# Mutations in a minibinder against a Flavobacteriales DUF262 domain-containing protein

Target, a DUF262 domain-containing protein from Flavobacteriales: MAYETALKIKDVVESIHKKKYLLPAIQREFVWNTYQIERLFDSIMRNYPISSFLFWQVEKENVTDFKFYEFLREYHERDNRHNSKADVNGEEEITAILDGQQRLTSIYVALKGTFAEKLPRKRWDNDKAYPKTKLYLNLVSKSEHSELEFDFAF

Starting binder, 92 residues: GDNLTIEEIKIDGEPVLVIRFGDMVIIIRKKPNDGNITIIESDNKDDFKKVKILIKELEKIKKKSKFKKEYKRILFVLKRYLKFWERIFFPQ

Modelled complex:
């Protein structure tokens, strides 16, 4: 088990996109709501600690010995909330995320993916109840929440 | 490329600042009662270049503008936004 020394937001996004970051078979669902995501980004903008992450550097010789799952890239509350099994071939090492998947998924989905929650008072089986949204940042006004400085919104 | 325009205009006697840079549009009022929400797509490297250019141009204009407080807020937010892309955090 190996630790990474430091991470940049851009490197997280690229590593998830390129499937260098994968998940072991423990947690297979994204469960954060928009407020939790917005709060995370506020903390990042304020240079607050966003907690630690636990990584496992899996050497290419060992990659095929285990089952891994892909990070969720586009969230849809009905149709795409579970992580897909990763197709690993042992040609490259990968990094498995042992702790912190919700935060890393939030970063990727908000910056590069899409986010679709069911609208209130709409039926679960209504295909139009899940509009795709992206994360936005209000440049001119502070957040309505007193504990947040930056107004991120979907 | 995309052109940057910065215009101070009046709507119903109220001063309004309009900033356009490609697909980015920012509308600012001196009496911000109507919820001016600015949209920045965050997954494009060109957006970070646009943010750097915008910061530079806003710093030039801020000194003489009647929107001085608004520019101060926008610059604060943009500079923090630019830094979070390079945000460093340590794994446990």

All structures and binding effects described here are computed predictions, not measurements.

## Step 1: T38D/P91D

The starting binder is the initial reference. Its Thr38, in strand 4, rests against target Leu139, and its Pro91, in the C-terminal loop, lies on target Glu4, Thr5 and Phe55. There is reason to expect that T38D/P91D makes binding neither stronger nor weaker, so the reference stays. Asp38 forms a backbone hydrogen bond with target Leu139 and contacts Val140, while Asp91 only grazes target Glu4. The strand's gain may offset the tail's loss.

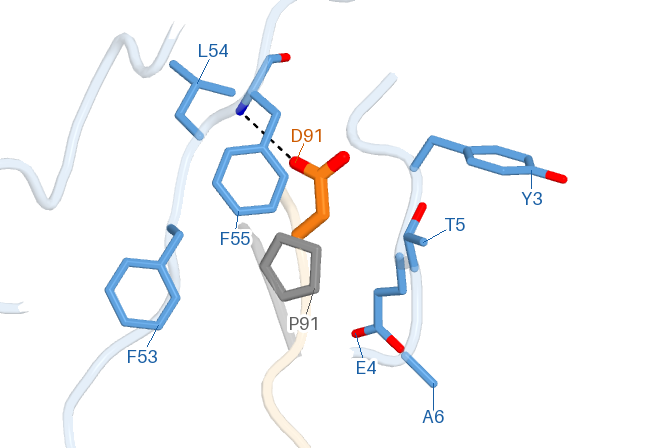
P91D near target Glu4, Thr5 and Phe55, with the old side chain gray, the new one orange and target residues blue. Here and below, any dashes link polar atoms that lie close in one sampled model; the text counts only contacts that most of the models share.

## Step 2: F48E/W85L/R87K/F89Y

Binder Phe48, in helix 1, has no lasting target contact. In helix 2, Trp85 touches target Ile9 and Lys10, Arg87 hydrogen-bonds to Ile9, Asn47 and Tyr48, and Phe89 lies among Leu7, Ile9, Ile50 and Phe53. The variant is predicted to bind about as well as the reference and is not kept. Glu48 gains a salt bridge to target Lys10, perhaps compensating for sparser contacts elsewhere. Leu85 scarcely reaches the target, Lys87 retains only target Ile44 and Asn47, and Tyr89 keeps just its backbone bond to target Leu7.

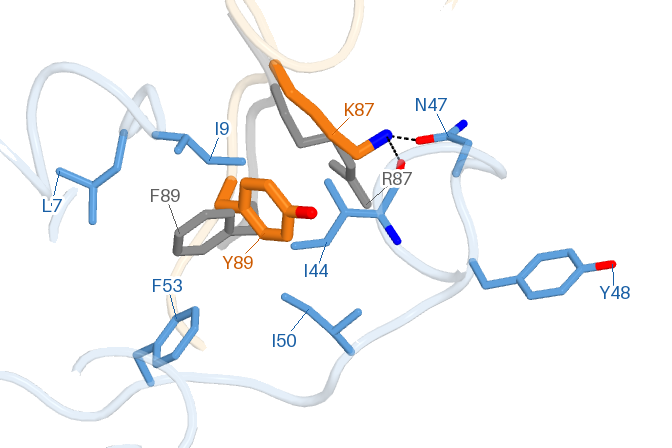
R87K and F89Y near target Leu7, Ile9, Asn47 and Phe53.

## Step 3: I74V/V77R/F84G/I88F

All these sites lie in binder helix 2. Ile74 touches target Leu139 and Val140; Val77 touches Leu137, Leu139 and Phe150; Phe84 sits among Ile9, Phe41, Ile44, Met45 and Leu111; and Ile88 meets Ala6. If we introduce these mutations, we expect much looser binding, and the reference stands. The variant cannot be reliably placed on the target. Putting a charge among leucines and removing an enclosed aromatic ring are both plausible causes.

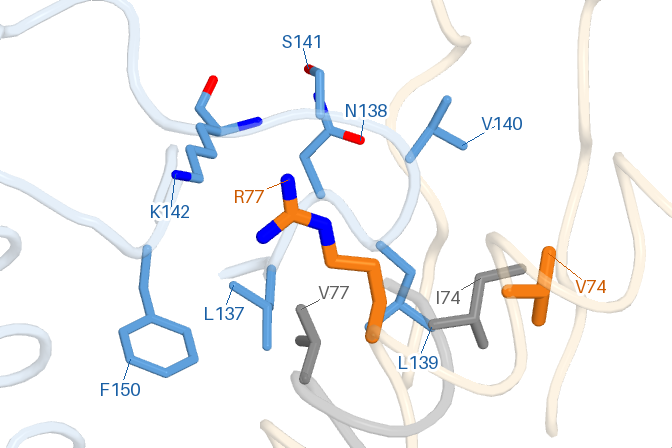
V77R and I74V near target Leu137, Leu139, Val140 and Phe150.

## Step 4: F76W/R87Y

In binder helix 2, Phe76 lies against target Glu149 and Phe150, and Arg87 contacts Ile9, Ile44, Asn47 and Tyr48. Following F76W/R87Y, predicted binding is essentially unaltered, and neither mutation is retained. Trp76 keeps the same partners. Tyr87 loses the hydrogen bond to target Asn47 but reaches Ile50 and bonds to its backbone. Both sites appear to have room for a large ring without clearly benefiting from it.

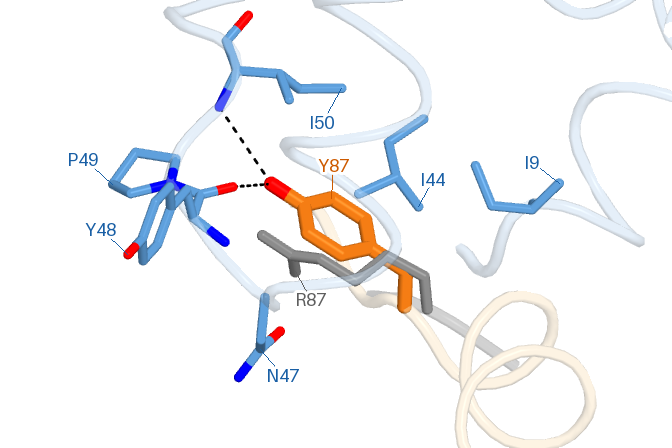
R87Y near target Ile9, Asn47, Tyr48 and Ile50.

## Step 5: I39M/R73P

Binder Ile39, in strand 4, touches target Tyr136. Arg73, in helix 2, lies along target Val140 and Lys142 and holds Glu149 through a salt bridge and a hydrogen bond. Owing to I39M/R73P, the modelled complex weakens greatly, and the variant is dropped. No dependable binding geometry emerges. Proline cannot form the salt bridge and tends to distort helices, although I39M may also contribute.

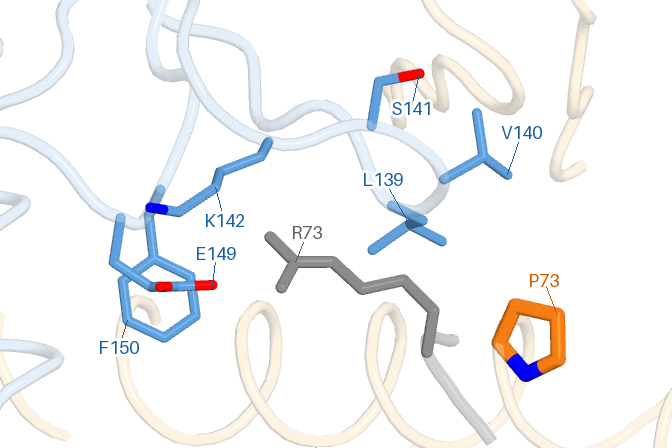
R73P, overlaid on the reference pose, near target Val140, Lys142 and Glu149.

## Step 6: I39M/R80M

Binder Ile39, next to target Tyr136, is now changed together with Arg80 of helix 2, which touches target Met45 and Phe150 and hydrogen-bonds to the Met45 backbone. Assuming the binder acquires I39M/R80M, the complex is predicted to be far less stable, so the reference remains. Its arrangement is again uncertain. Methionine cannot donate the arginine's hydrogen bond, but I39M, shared with step 5, could equally explain the loss.

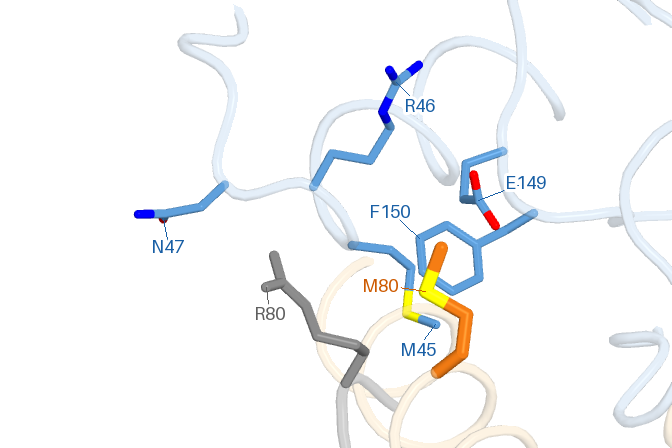
R80M, overlaid on the reference pose, near target Met45 and Phe150.

## Step 7: I40M/I74K/E86D/R87I

Binder Ile40, in the loop after strand 4, brushes target Leu135 and Leu139. In helix 2, Ile74 touches target Leu139 and Val140, Glu86 forms salt bridges with Lys8 and Lys10, and Arg87 bonds to Ile9, Asn47 and Tyr48. There is reason to expect much weaker binding, and the mutations are discarded.

Met40 meets target Lys134, Asp86 loses target Lys8, and Ile87 loses target Asn47 and Tyr48. Binder Gly35 and Ile37 pair with the target backbone at Leu139 and Leu137, while binder Thr38 and Ile39 lose their contacts. Lys74 places a charged side chain against target Leu139, one likely cost among several.

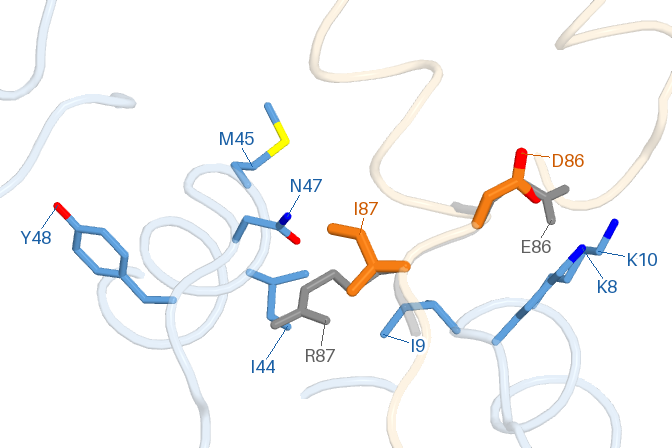
R87I and E86D near target Lys8, Lys10, Asn47 and Tyr48.

## Step 8: I37S/T38I/I40M/R87K

In and just after binder strand 4, Ile37 skims target Asn138, Thr38 touches Leu139, and Ile40 brushes Leu135 and Leu139. Binder Arg87 contacts target Ile9, Ile44, Asn47 and Tyr48. The variant is predicted to bind more tightly and becomes the reference.

Binder Asn36, Ile38 and Met40 now form backbone hydrogen bonds with target Leu139, Leu137 and Leu135, respectively, as neighboring strands do in a β-sheet. Ser37 touches target Tyr136, Ile38 covers Leu137 and Leu139, and Met40 reaches Leu135, Leu137 and Phe152. Lys87 keeps only target Ile9 and Ile44. Strand pairing backed by nonpolar side chains probably explains the gain, but no single mutation can be credited: I40M and R87K each appeared earlier in variants that did not improve.

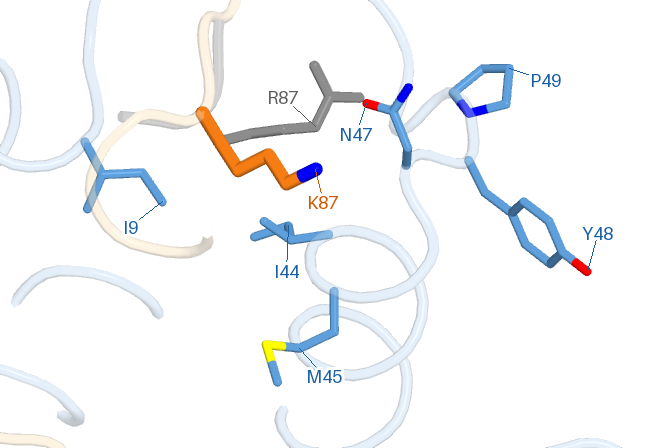
R87K near target Ile9, Ile44, Asn47 and Tyr48.

## Step 9: F89Y/P91G

In the new reference, binder Phe89 bonds to the backbone of target Leu7 and lies among Ile9, Val12, Ile50, Phe53 and Ile107. Binder Pro91 rests on target Glu4, Thr5 and Phe55. If we introduce F89Y/P91G, we expect tighter binding, and this variant becomes the reference.

The binder's C-terminal end relocates. Tyr89 lies against target Ile9, Lys10 and Leu111 and bonds to the Lys10 backbone, while Gly91 only grazes Lys8. Binder Ile88 gains a backbone bond to target Ile9 and Phe90 meets Lys10, although Phe84 loses target Ile9 and Phe41. Glycine's flexibility may permit this arrangement, which F89Y did not produce in step 2.

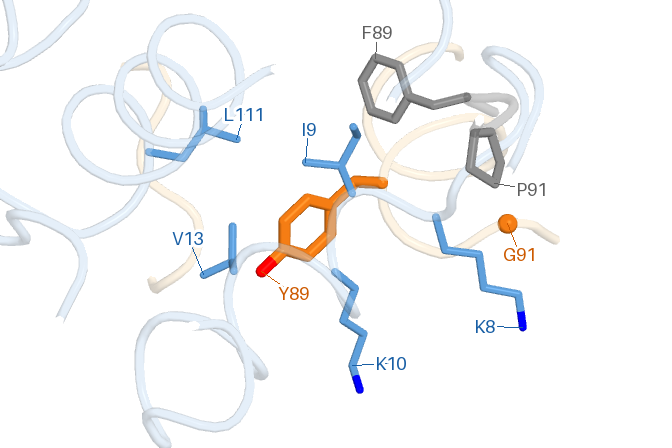
F89Y and P91G, with the previous binder overlaid on the new pose, near target Lys8, Ile9, Lys10 and Leu111.

## Step 10: E41P/D43I/F76L/Y81F

In the binder loop after strand 4, Glu41 brushes target Leu111 and Lys134, and Asp43 forms a salt bridge with Lys112. In helix 2, Phe76 touches target Glu149 and Phe150, and Tyr81 touches Leu137. Following these mutations, predicted binding is sharply reduced, and the reference is kept.

Pro41 remains peripheral, Ile43 trades the salt bridge for contact with target Val13, Leu76 disengages, and Phe81 moves to target Met45. Binder Ser42 also loses its hydrogen bonds to target Leu111. Loosening both the loop and the helix may account for the decline.

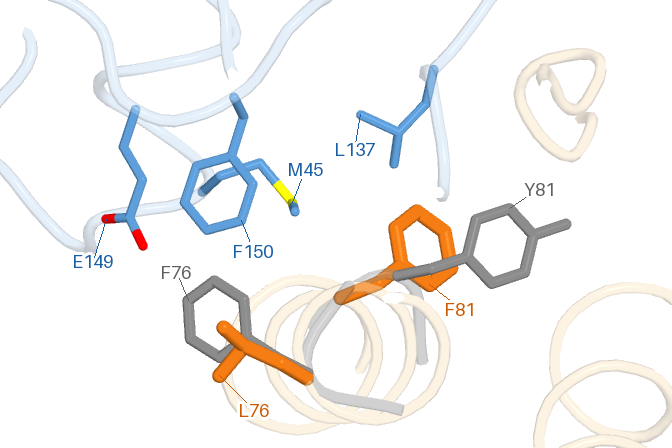
Y81F and F76L near target Met45, Leu137, Glu149 and Phe150.

## Step 11: I74L/L78F/R80M/Y89L

Along binder helix 2, Ile74 skims target Leu139 and Val140, Leu78 touches Leu139, Arg80 bonds to the Met45 backbone, and Tyr89 engages Ile9, Lys10 and Leu111. Owing to these mutations, the modelled complex weakens greatly, and they are not kept. Leu74 and Phe78 both contact target Leu139, but Met80 lacks the hydrogen bond and Leu89 hardly reaches the target. Binder Ile88 also loses its bond to target Ile9. Nonpolar contact alone seems a poor substitute for these anchors.

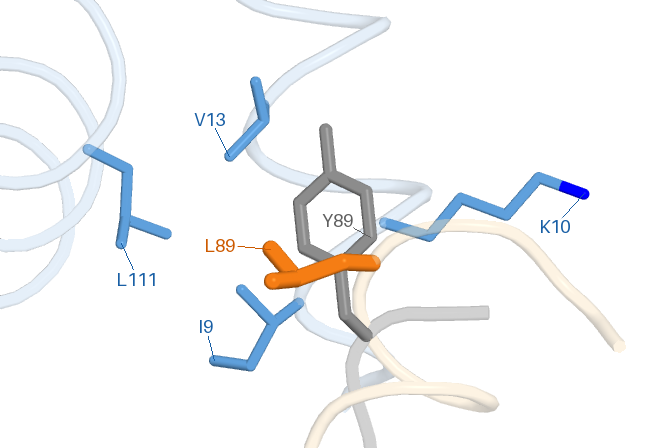
Y89L near target Ile9, Lys10 and Leu111.

## Step 12: I38V/F90L

Binder Ile38, in strand 4, pairs with target Leu137 and touches Leu139, while Phe90, at the end of helix 2, rests on Lys10. Assuming the binder acquires I38V/F90L, the complex is expected to be less stable, so the reference holds. Both residues keep their partners, and binder Met40 adds target Phe41, so the contacts do not explain the loss. The smaller side chains may simply bury less surface.

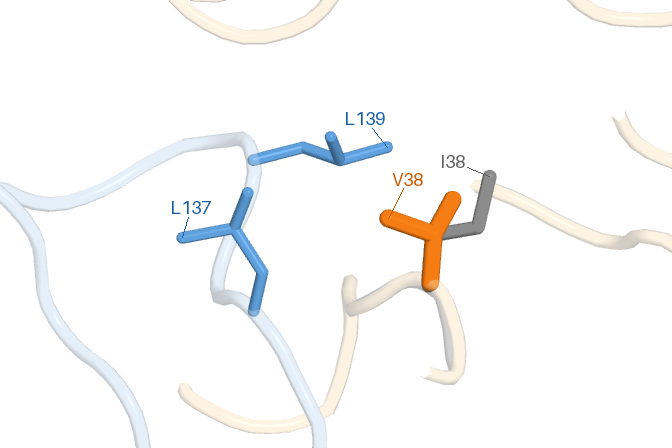
I38V near target Leu137 and Leu139.

## Step 13: N36L/E41D

In the loops flanking binder strand 4, Asn36 pairs with target Leu139 and touches Val140, and Glu41 brushes Leu111 and Lys134. There is reason to expect that N36L/E41D makes binding weaker, and it is set aside. Leu36 keeps the backbone bond but loses target Val140, while Asp41 gains a salt bridge with target Lys134. That ion pair, if exposed to water, may add too little to compensate.

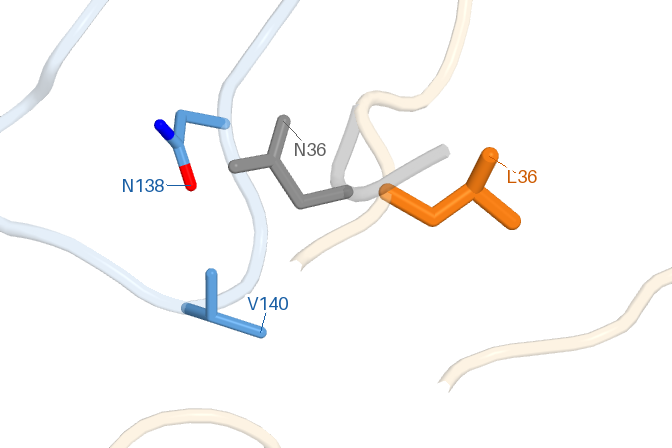
N36L near target Asn138 and Val140.

## Step 14: I74L/V77A/Y89F/F90Q

In binder helix 2, Ile74 skims target Leu139 and Val140, Val77 touches Leu137 and Leu139, Tyr89 engages Ile9, Lys10 and Leu111, and Phe90 rests on Lys10. The variant is predicted to bind far more weakly than the reference, which stays. Its position on the target is unresolved. Alanine may leave a gap against the leucines while the changes at 89 and 90 unsettle the helix end.

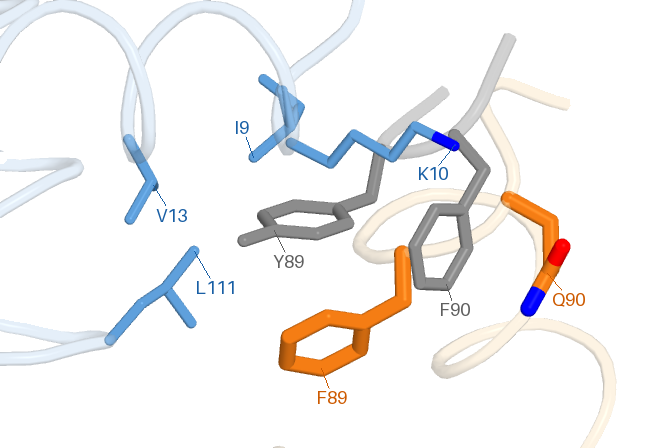
Y89F and F90Q near target Ile9, Lys10 and Leu111.

## Step 15: D43Y/V77L

Binder Asp43, in the loop, forms a salt bridge with target Lys112, and Val77, in helix 2, sits against Leu137 and Leu139. If we introduce D43Y/V77L, we expect much looser binding, and the reference is unchanged. The binder shifts on the target: Tyr43 finds no regular partner, Leu77 keeps only target Leu139, and binder Ile26, Ile28 and Ser37 lose their contacts. Leucine may be too bulky for this site, though the missing salt bridge could matter as much.

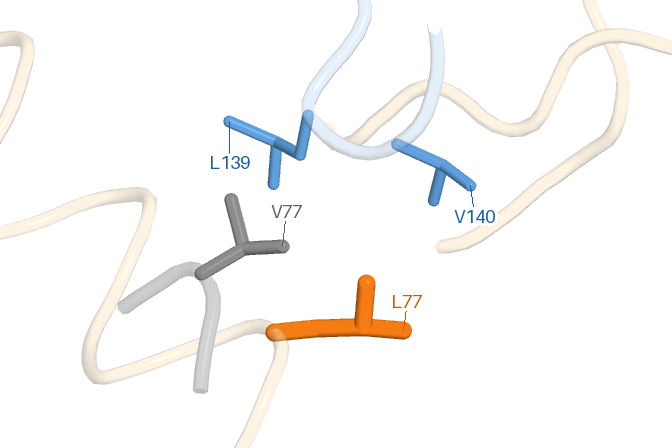
V77L, with the reference binder overlaid on the new pose, near target Leu139 and Val140.

## Step 16: I26Y/I38A/V77S/G91I

Binder Ile26 (strand 3), Ile38 (strand 4) and Val77 (helix 2) converge on target Leu139, and Gly91 in the tail grazes Lys8. Following these mutations, predicted binding is greatly reduced, and none is carried forward. The binder is displaced, Tyr26 and Ile91 make no persistent contact, and Ala38 and Asn36 lose their backbone bonds to the target. Ser77 hydrogen-bonds to the backbone of target Leu139, which apparently cannot replace the nonpolar enclosure of that leucine.

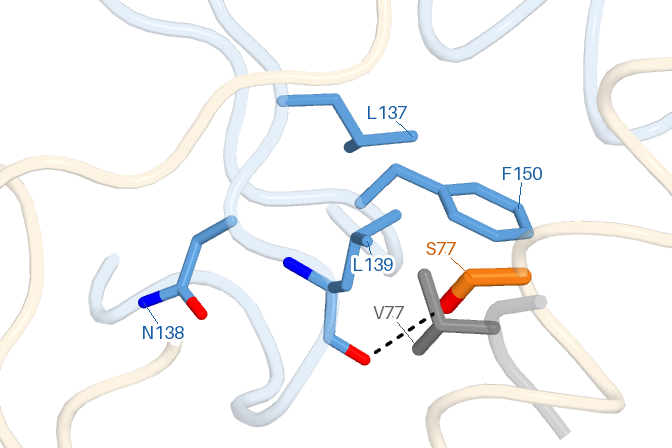
V77S near target Leu137, Leu139 and Phe150.

## Step 17: N36M/F84M

Binder Asn36, in the loop, engages target Leu139 and Val140, while Phe84, in helix 2, contacts Ile44, Met45 and Leu111. Owing to N36M/F84M, the modelled complex weakens greatly, and the reference is retained. Met36 disengages and Met84 loses target Leu111. Binder Ser42 and Ile88 each lose a hydrogen bond, to target Leu111 and Ile9, respectively. Flexible methionine may fill the site less well than a rigid ring, although N36M could share responsibility.

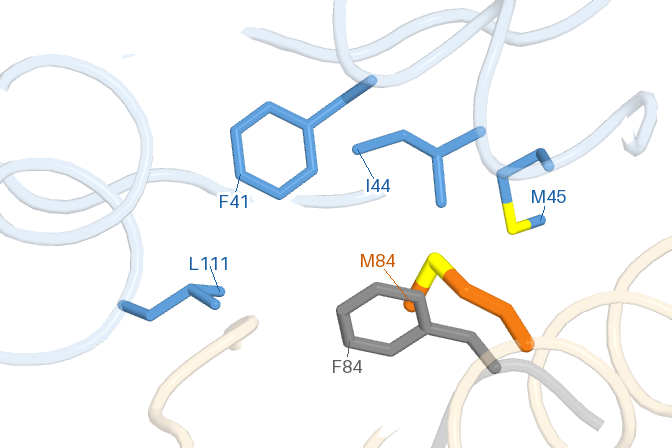
F84M near target Phe41, Ile44, Met45 and Leu111.

## Final design: I37S/T38I/I40M/R87K/F89Y/P91G

The best design combines steps 8 and 9. It is predicted to bind far better than the starting binder, and its interface is modelled with confidence.

Final binder: GDNLTIEEIKIDGEPVLVIRFGDMVIIIRKKPNDGNSIIMESDNKDDFKKVKILIKELEKIKKKSKFKKEYKRILFVLKRYLKFWEKIYFGQ

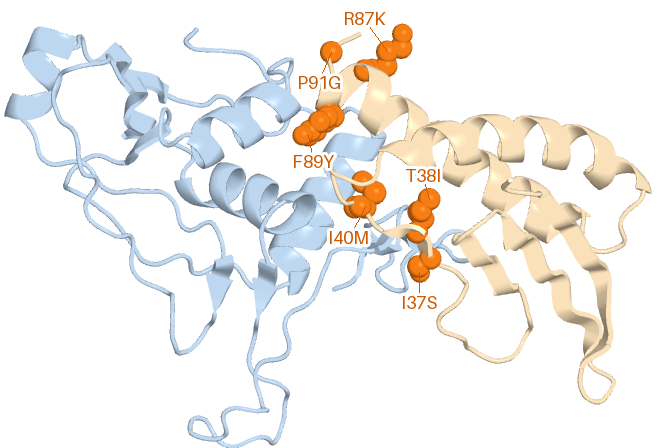
The final complex, with the target pale blue, the binder pale orange and the side chains that differ from the start as orange spheres.

## What the target asks of a binder

Because mutations were made in groups, preferences at individual positions are inferences. The predictions favor a binder whose residues 36, 38 and 40 pair with the target backbone at Leu139, Leu137 and Leu135. Asparagine suits position 36, and sizeable nonpolar side chains suit Ile38 and Met40. Binder Ile26, Ile38, Val77 and Leu78 enclose target Leu139, and every variant replacing Val77 fares much worse.

Along helix 2, the predictions favor an aromatic residue at 76 against target Phe150, Phe84 against target Ile44, Met45 and Leu111, and Tyr89 and Phe90 against the target's Ile9–Lys10 segment, followed by a flexible Gly91. Polar anchors complete the interface: binder Ser42 with target Leu111, Asp43 with Lys112, Arg73 with Glu149, and Arg80 with the Met45 backbone. Position 87 is more permissive, accepting arginine, lysine or tyrosine.

The predictions argue against adding charge beside target Leu139 from helix 2, placing proline within that helix, replacing the aromatic residues at 84, 89 and 90 with nonaromatic ones, and trading polar anchors for nonpolar side chains.